# Side-chain swaps in a minibinder against anaphase-promoting complex subunit 10

The target is anaphase-promoting complex subunit 10 from Mesangiospermae.

Target sequence: MAESSEGEEEGKLVGGNQQLVVDDDLCEMAKKAAWSVSSCKPGNGVLSLRDDNLDTYWQSDGAQPHLVNIQFQKKVKLQLVVLYVDFKLDESYTPSKISIRAGDGFHNLKEIKAIELVKPAGWVYISLSGNDPRETFVNTFMLQIAILSNHLNGRDTHVRQIKVYGPRPNPIPHQAFQFTSREFITYSTVR

Starting binder sequence: SSETIEEKIQRLAKGDENLEELKKYPDFKEKLKNYIEGAELSEDEEFQKLAKELKEIYKKLSQ

All structures and outcomes here are computed rather than measured, so real binding may differ.

## Round 1: S42->D and K49->G

For the binder swaps S42->D and K49->G, the prediction is greatly weakened binding relative to the starting design. S42 sits in a binder loop and hydrogen-bonds to the backbone of target K32 and A33, while K49, in helix 4, has no consistent partner on the target. The variant cannot be placed reliably. Aspartate may disrupt the serine's bonds and glycine may destabilize the helix, but this round does not separate the two effects. Neither swap is kept.

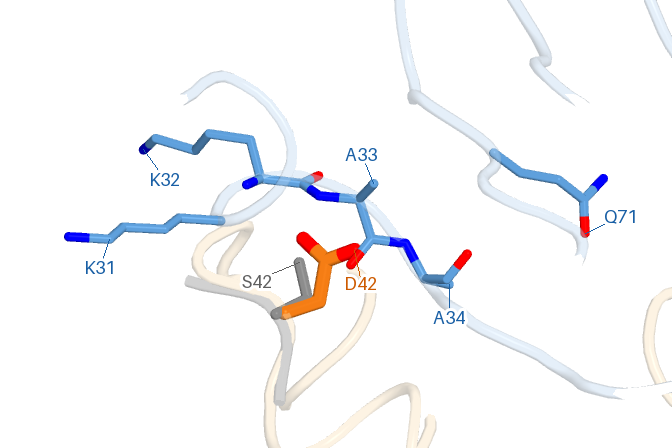
S42->D overlaid on the earlier pose, with the old side chain in gray, the new one in orange and target residues, including K32, A33 and A34, in blue. Throughout, dashed lines are the polar contacts of just the one model drawn; the description keeps to bonds found in a majority of the models.

## Round 2: T4->F and G38->V

On swapping T4->F and G38->V, predicted binding goes down sharply. Binder T4, in the N-terminal loop, rests against target F106, and binder G38, in helix 3, grazes target A33, A34, W35 and V46. No dependable binding mode remains after the swaps. A branched valine plausibly crowds a spot where the helix passes close to the target, although the phenylalanine may also contribute. The starting design stands.

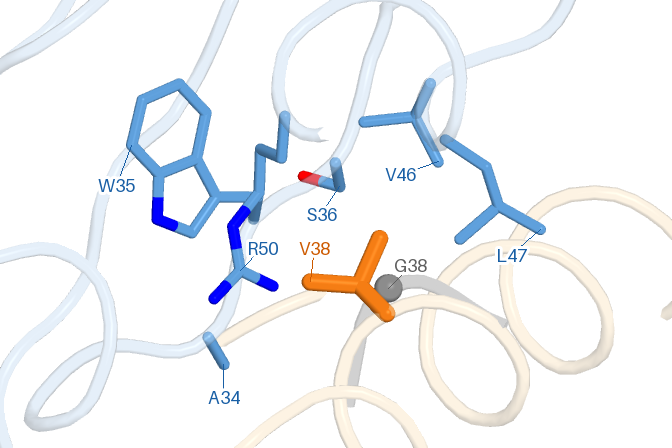
G38->V with target residues including A34, W35, S36 and V46.

## Round 3: A39->V

With A39->V, modelled binding comes out stronger than for the starting design. This helix 3 position touches target A34 and W35 only lightly, both before and after, so the contacts do not explain the gain. Valine may simply offer a little more nonpolar surface beside target A34. The swap is carried forward.

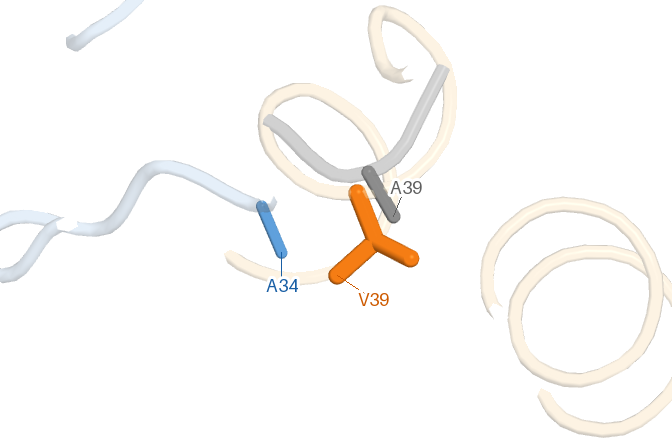
A39->V beside target A34.

## Round 4: S42->D

The S42->D variant's affinity is estimated to be far lower than that of the best design so far. Where the loop serine hydrogen-bonds to the backbone of target K32 and A33, aspartate leaves the binder without a credible placement. A carboxylate is larger than a hydroxyl and cannot normally donate a hydrogen bond, so it probably fits this stretch of backbone poorly. This swap alone could account for round 1, and it is dropped.

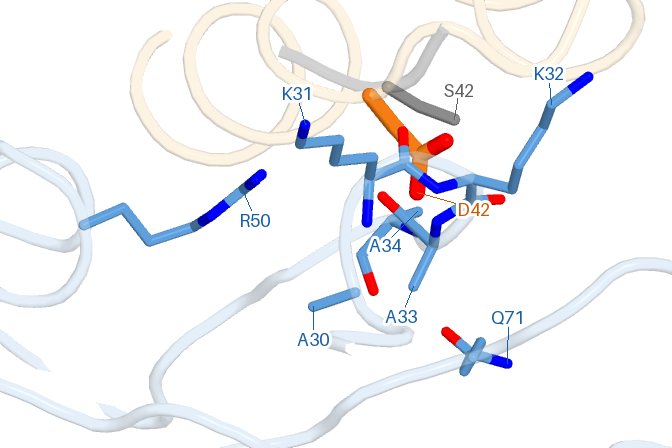
S42->D overlaid on the earlier pose, with target residues including K31, K32, A33 and A34.

## Round 5: G38->F

For G38->F, the computed call is much weaker binding than for the best design so far. In that design, the backbone of binder G38 hydrogen-bonds to the backbone of target W35. With phenylalanine, the complex is no longer predicted with confidence. Such a close approach likely leaves little room for a side chain, which also fits the valine result in round 2. Glycine stays.

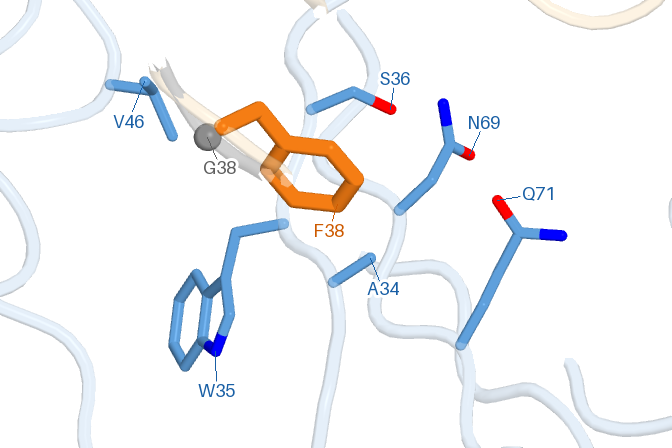
G38->F overlaid on the earlier pose, with target residues including A34, W35 and S36.

## Round 6: S42->W and E46->H

After S42->W and E46->H, expected binding falls steeply. Binder S42 bonds to the backbone of target K32 and A33, and binder E46, in helix 4, lies against target Q73. The variant's position is too uncertain to assign new contacts. The bulky indole is a likely cause, given the sensitivity of position 42, but the histidine's share is unknown. Both swaps are discarded.

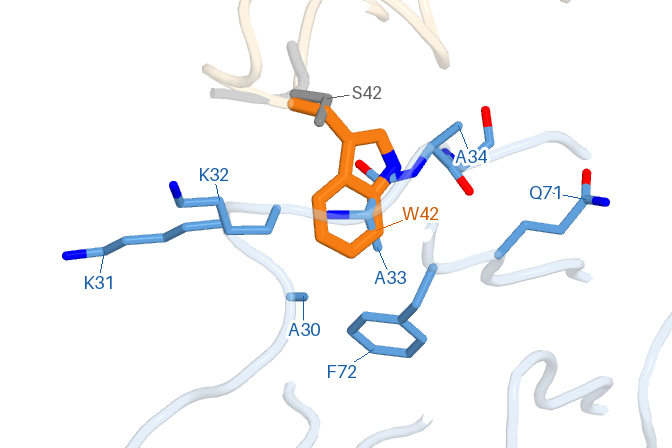
S42->W overlaid on the earlier pose, with target residues including K32, A33, A34 and W35.

## Round 7: S42->M and F47->Q

With S42->M and F47->Q, predicted binding comes out far weaker than for the best design so far. Binder F47, in helix 4, nestles against target A33, A34, F72 and Q73, next to the backbone held by binder S42. The swaps remove both the aromatic ring and the hydroxyl, and no reliable complex results. Either the lost packing or the lost hydrogen bonding could be responsible, and neither swap is retained.

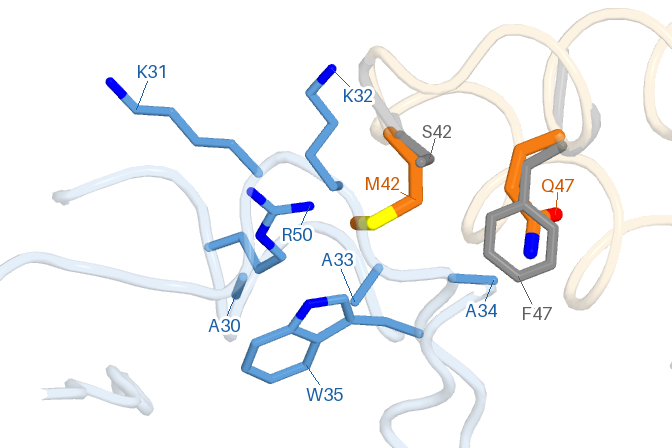
F47->Q and S42->M overlaid on the earlier pose, with target residues including K32, A33 and A34.

## Round 8: S42->Y

The S42->Y variant's affinity is estimated to be far below that of the best design so far. Tyrosine retains a hydroxyl but holds it at the end of a large ring, probably too far out to reproduce the serine's bonds to target K32 and A33. The binder again has no trustworthy placement. Every replacement tried here is larger than serine, which suggests a tight limit on size. Serine is kept.

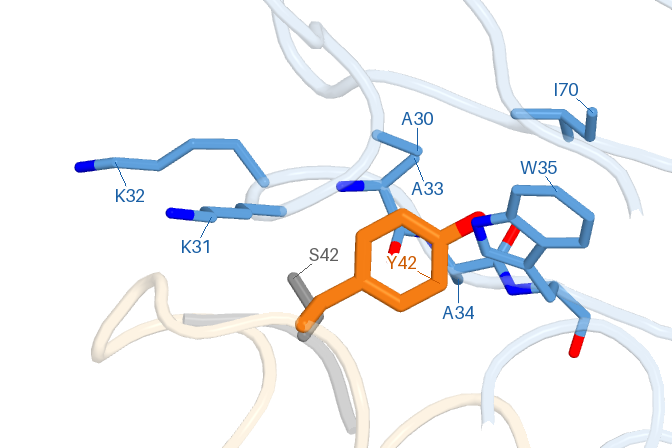
S42->Y overlaid on the earlier pose, with target residues including K32, A33, A34 and W35.

## Round 9: Y25->D

For Y25->D, the prediction is improved binding relative to the best design so far. Neither residue at this binder loop position engages the target consistently, so the effect appears indirect. Elsewhere, binder E6 gains packing against target S36 and a hydrogen bond to target N69, and binder L41 meets target W35. Hydrogen bonds to the target backbone are lost between binder K31 and target S38, and between binder S42 and target A33. Aspartate may suit the loop better and subtly reposition the helices. The swap joins A39->V in the best design so far.

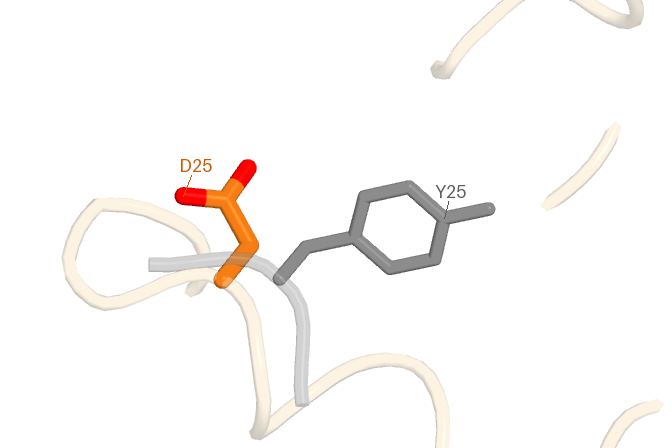
Y25->D, with no target residue near enough to be drawn.

## Round 10: K31->A

On swapping K31->A in the binder, computed binding drops markedly. Neither lysine nor alanine at this helix 3 position holds a lasting contact with the target here. The losses lie near the binder's N-terminus, where T4 leaves target F106 and E6 leaves target S36 and N69. The lysine may help position that segment in this design, though the contacts do not show how. The swap is not adopted in this round.

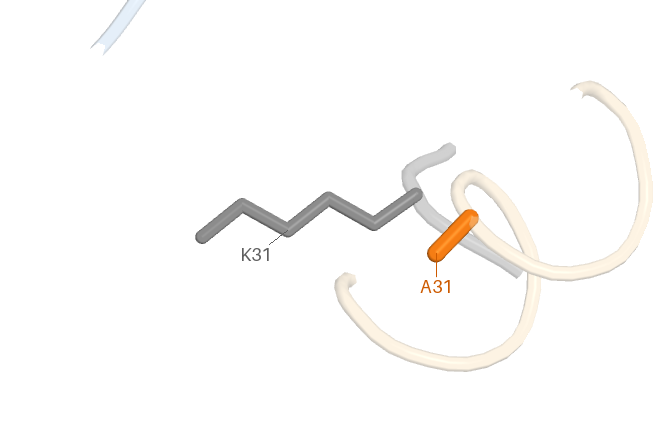
Binder K31->A, with no target residue in drawing range.

## Round 11: K31->A and V39->A

With K31->A and V39->A, modelled binding comes out much weaker than for the best design so far. Binder position 31 remains unengaged, and position 39 still brushes target A34 and W35. Binder T4 and E6 lose the same contacts as in round 10. New hydrogen bonds, from binder S42 to the backbone of target A33 and from binder D44 to target Q73, apparently do not compensate. Since K31->A alone gives a large predicted loss, the cost of reverting V39 is unclear. The variant is set aside.

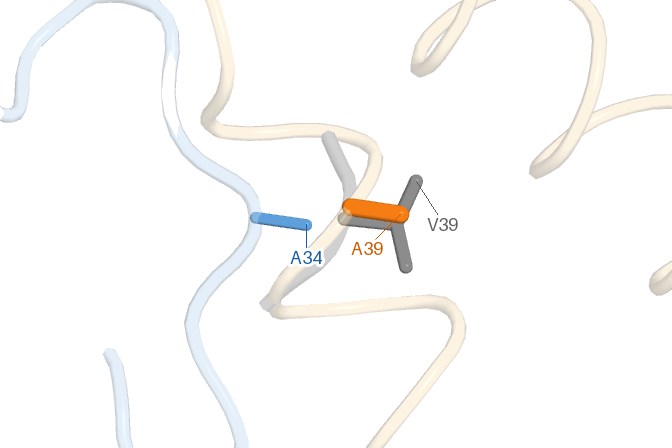
V39->A beside target A34.

## Round 12: S2->E

The S2->E variant's affinity is estimated to be close to that of the best design so far. Position 2 lies in the binder's N-terminal loop and has no persistent target contact as serine or glutamate. The added charge probably faces solvent. The swap is not carried forward.

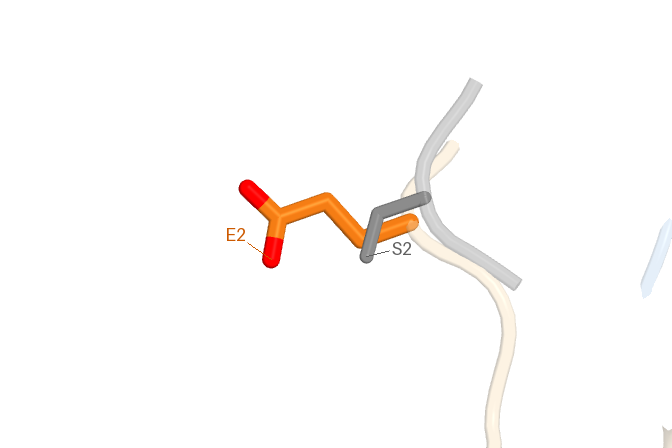
S2->E, with no target residue close enough to appear.

## Round 13: T4->F and Y35->S

For T4->F and Y35->S, the computed call is weakened binding relative to the best design so far. Binder T4 lies against target F106, and binder Y35, in helix 3, against target S36. Neither replacement maintains its contact, and binder L41 also parts from target W35. The new phenylalanine thus forms no aromatic pair with target F106, and serine is probably too short to span the gap that tyrosine fills. The loss cannot be assigned to either swap, and both are dropped.

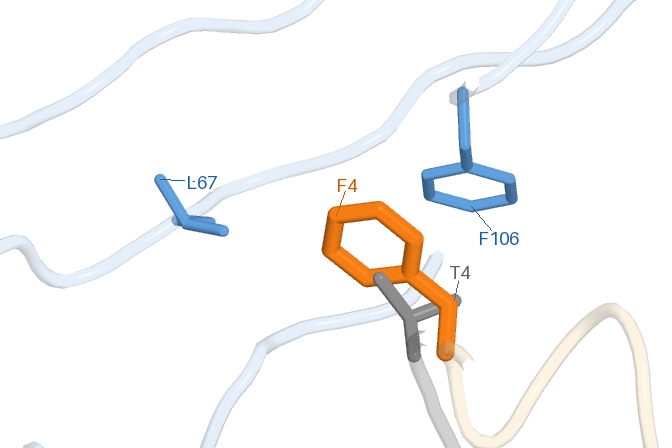
T4->F with target L67 and F106.

## Round 14: E7->S and Y35->Q

Following E7->S and Y35->Q, predicted binding goes down. Binder E7, in helix 1, leans on target F106, a contact that serine loses, and glutamine at position 35 only skims target S36. The binder shifts: its E6 leaves target S36 and N69, and its Q10 trades a hydrogen bond with target Q71 for one with the backbone of target R182. Reduced packing at either swapped position may permit this drift. The best design so far is unchanged.

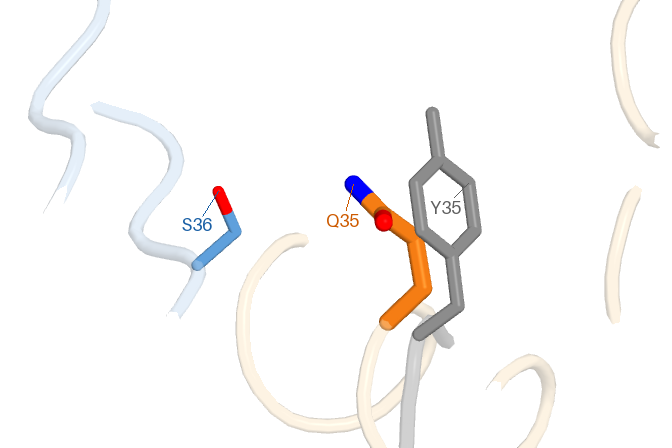
Y35->Q beside target S36, with the old binder overlaid on the new pose.

## Round 15: Q10->E and K31->A

With Q10->E and K31->A, predicted binding comes out stronger than for the best design so far. Binder Q10, in helix 1, hydrogen-bonds to target Q71. Glutamate instead settles against the target loop of G105, F106 and H107, bonding to the backbone of F106 and H107 and to the H107 side chain. A carboxylate is well suited to accepting hydrogen bonds from backbone NH groups and histidine.

Binder A31 just reaches target S38, whose backbone now bonds to binder N34. Binder E6 moves from target S36 and N69 to L67, binder E7 gains target H107, and binder T4 releases target F106. Because this variant differs from that of round 10 only by Q10->E, the glutamate appears to drive the gain. Whether alanine helps alongside it is untested. Both swaps are carried forward.

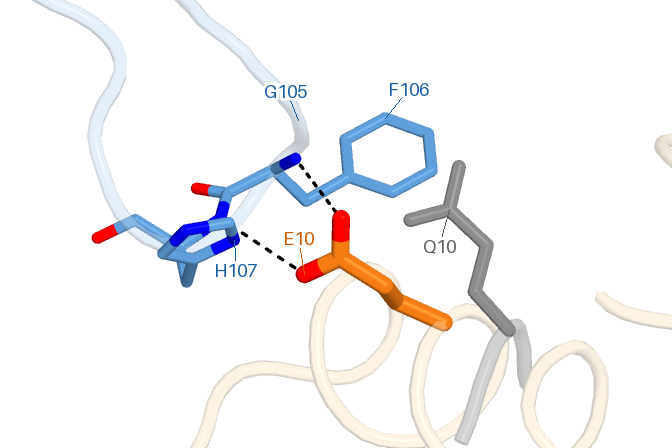
Q10->E with target G105, F106 and H107, with the old binder overlaid on the new pose.

## Round 16: Y35->M

The Y35->M variant's affinity is estimated to be far lower than that of the best design so far. Binder Y35 now fits against target S36, Q71 and F106 and hydrogen-bonds to Q71, whereas methionine sustains none of these contacts. The binder moves, and its E6 loses target L67 and F106 while its E7 loses F106. Binder E37 picks up target L47, and binder G38 and L41 engage target W35, apparently without offsetting the loss. Tyrosine's rigid ring and hydroxyl likely brace the interface, consistent with rounds 13 and 14. The swap is rejected.

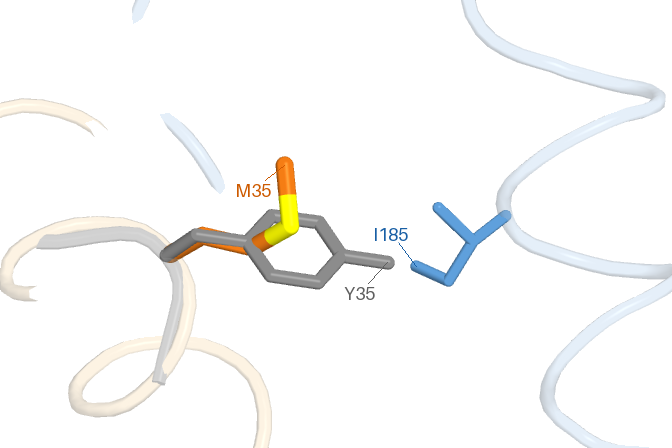
Y35->M with target I185, with the old binder overlaid on the new pose.

## Final design

The best design overall comes from round 15 and carries Q10->E, Y25->D, K31->A and A39->V. It is predicted to bind far more strongly than the starting design, with a confidently modelled interface.

Final binder sequence: SSETIEEKIERLAKGDENLEELKKDPDFKEALKNYIEGVELSEDEEFQKLAKELKEIYKKLSQ

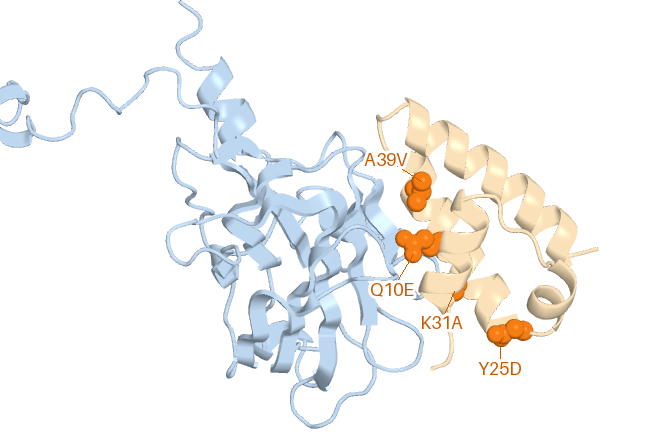
The final complex, with the target in pale blue, the binder in pale orange and side chains that differ from the start as orange spheres.

## What the predictions favor

On binder helix 1, the predictions favor a carboxylate at position 10 to bond with the target's G105 to H107 loop. The long side chains of binder E6 and E7 add packing across target L67, F106 and H107. On helix 3, they favor tyrosine at 35 to bridge target S36, Q71 and F106, and valine at 39, which in the final design lies against target A34 and forms a backbone hydrogen bond with target W35.

Further along the binder, the small hydroxyl side chain of S42 suits the target backbone around A33, and aromatic F47 covers target A33, A34 and Q71 to Q73. Polar binder residues N34 and D44 bond to target S38 and Q73, respectively, and nonpolar binder L41 meets target L47. Away from the interface, aspartate is preferred to tyrosine at binder position 25.

The predictions argue against adding bulk at binder G38 or S42, replacing Y35 with a nonaromatic residue, and introducing K31->A without E10. Shortening E7, making F47 polar and placing phenylalanine at position 4 also look unfavorable, although that evidence comes only from paired swaps.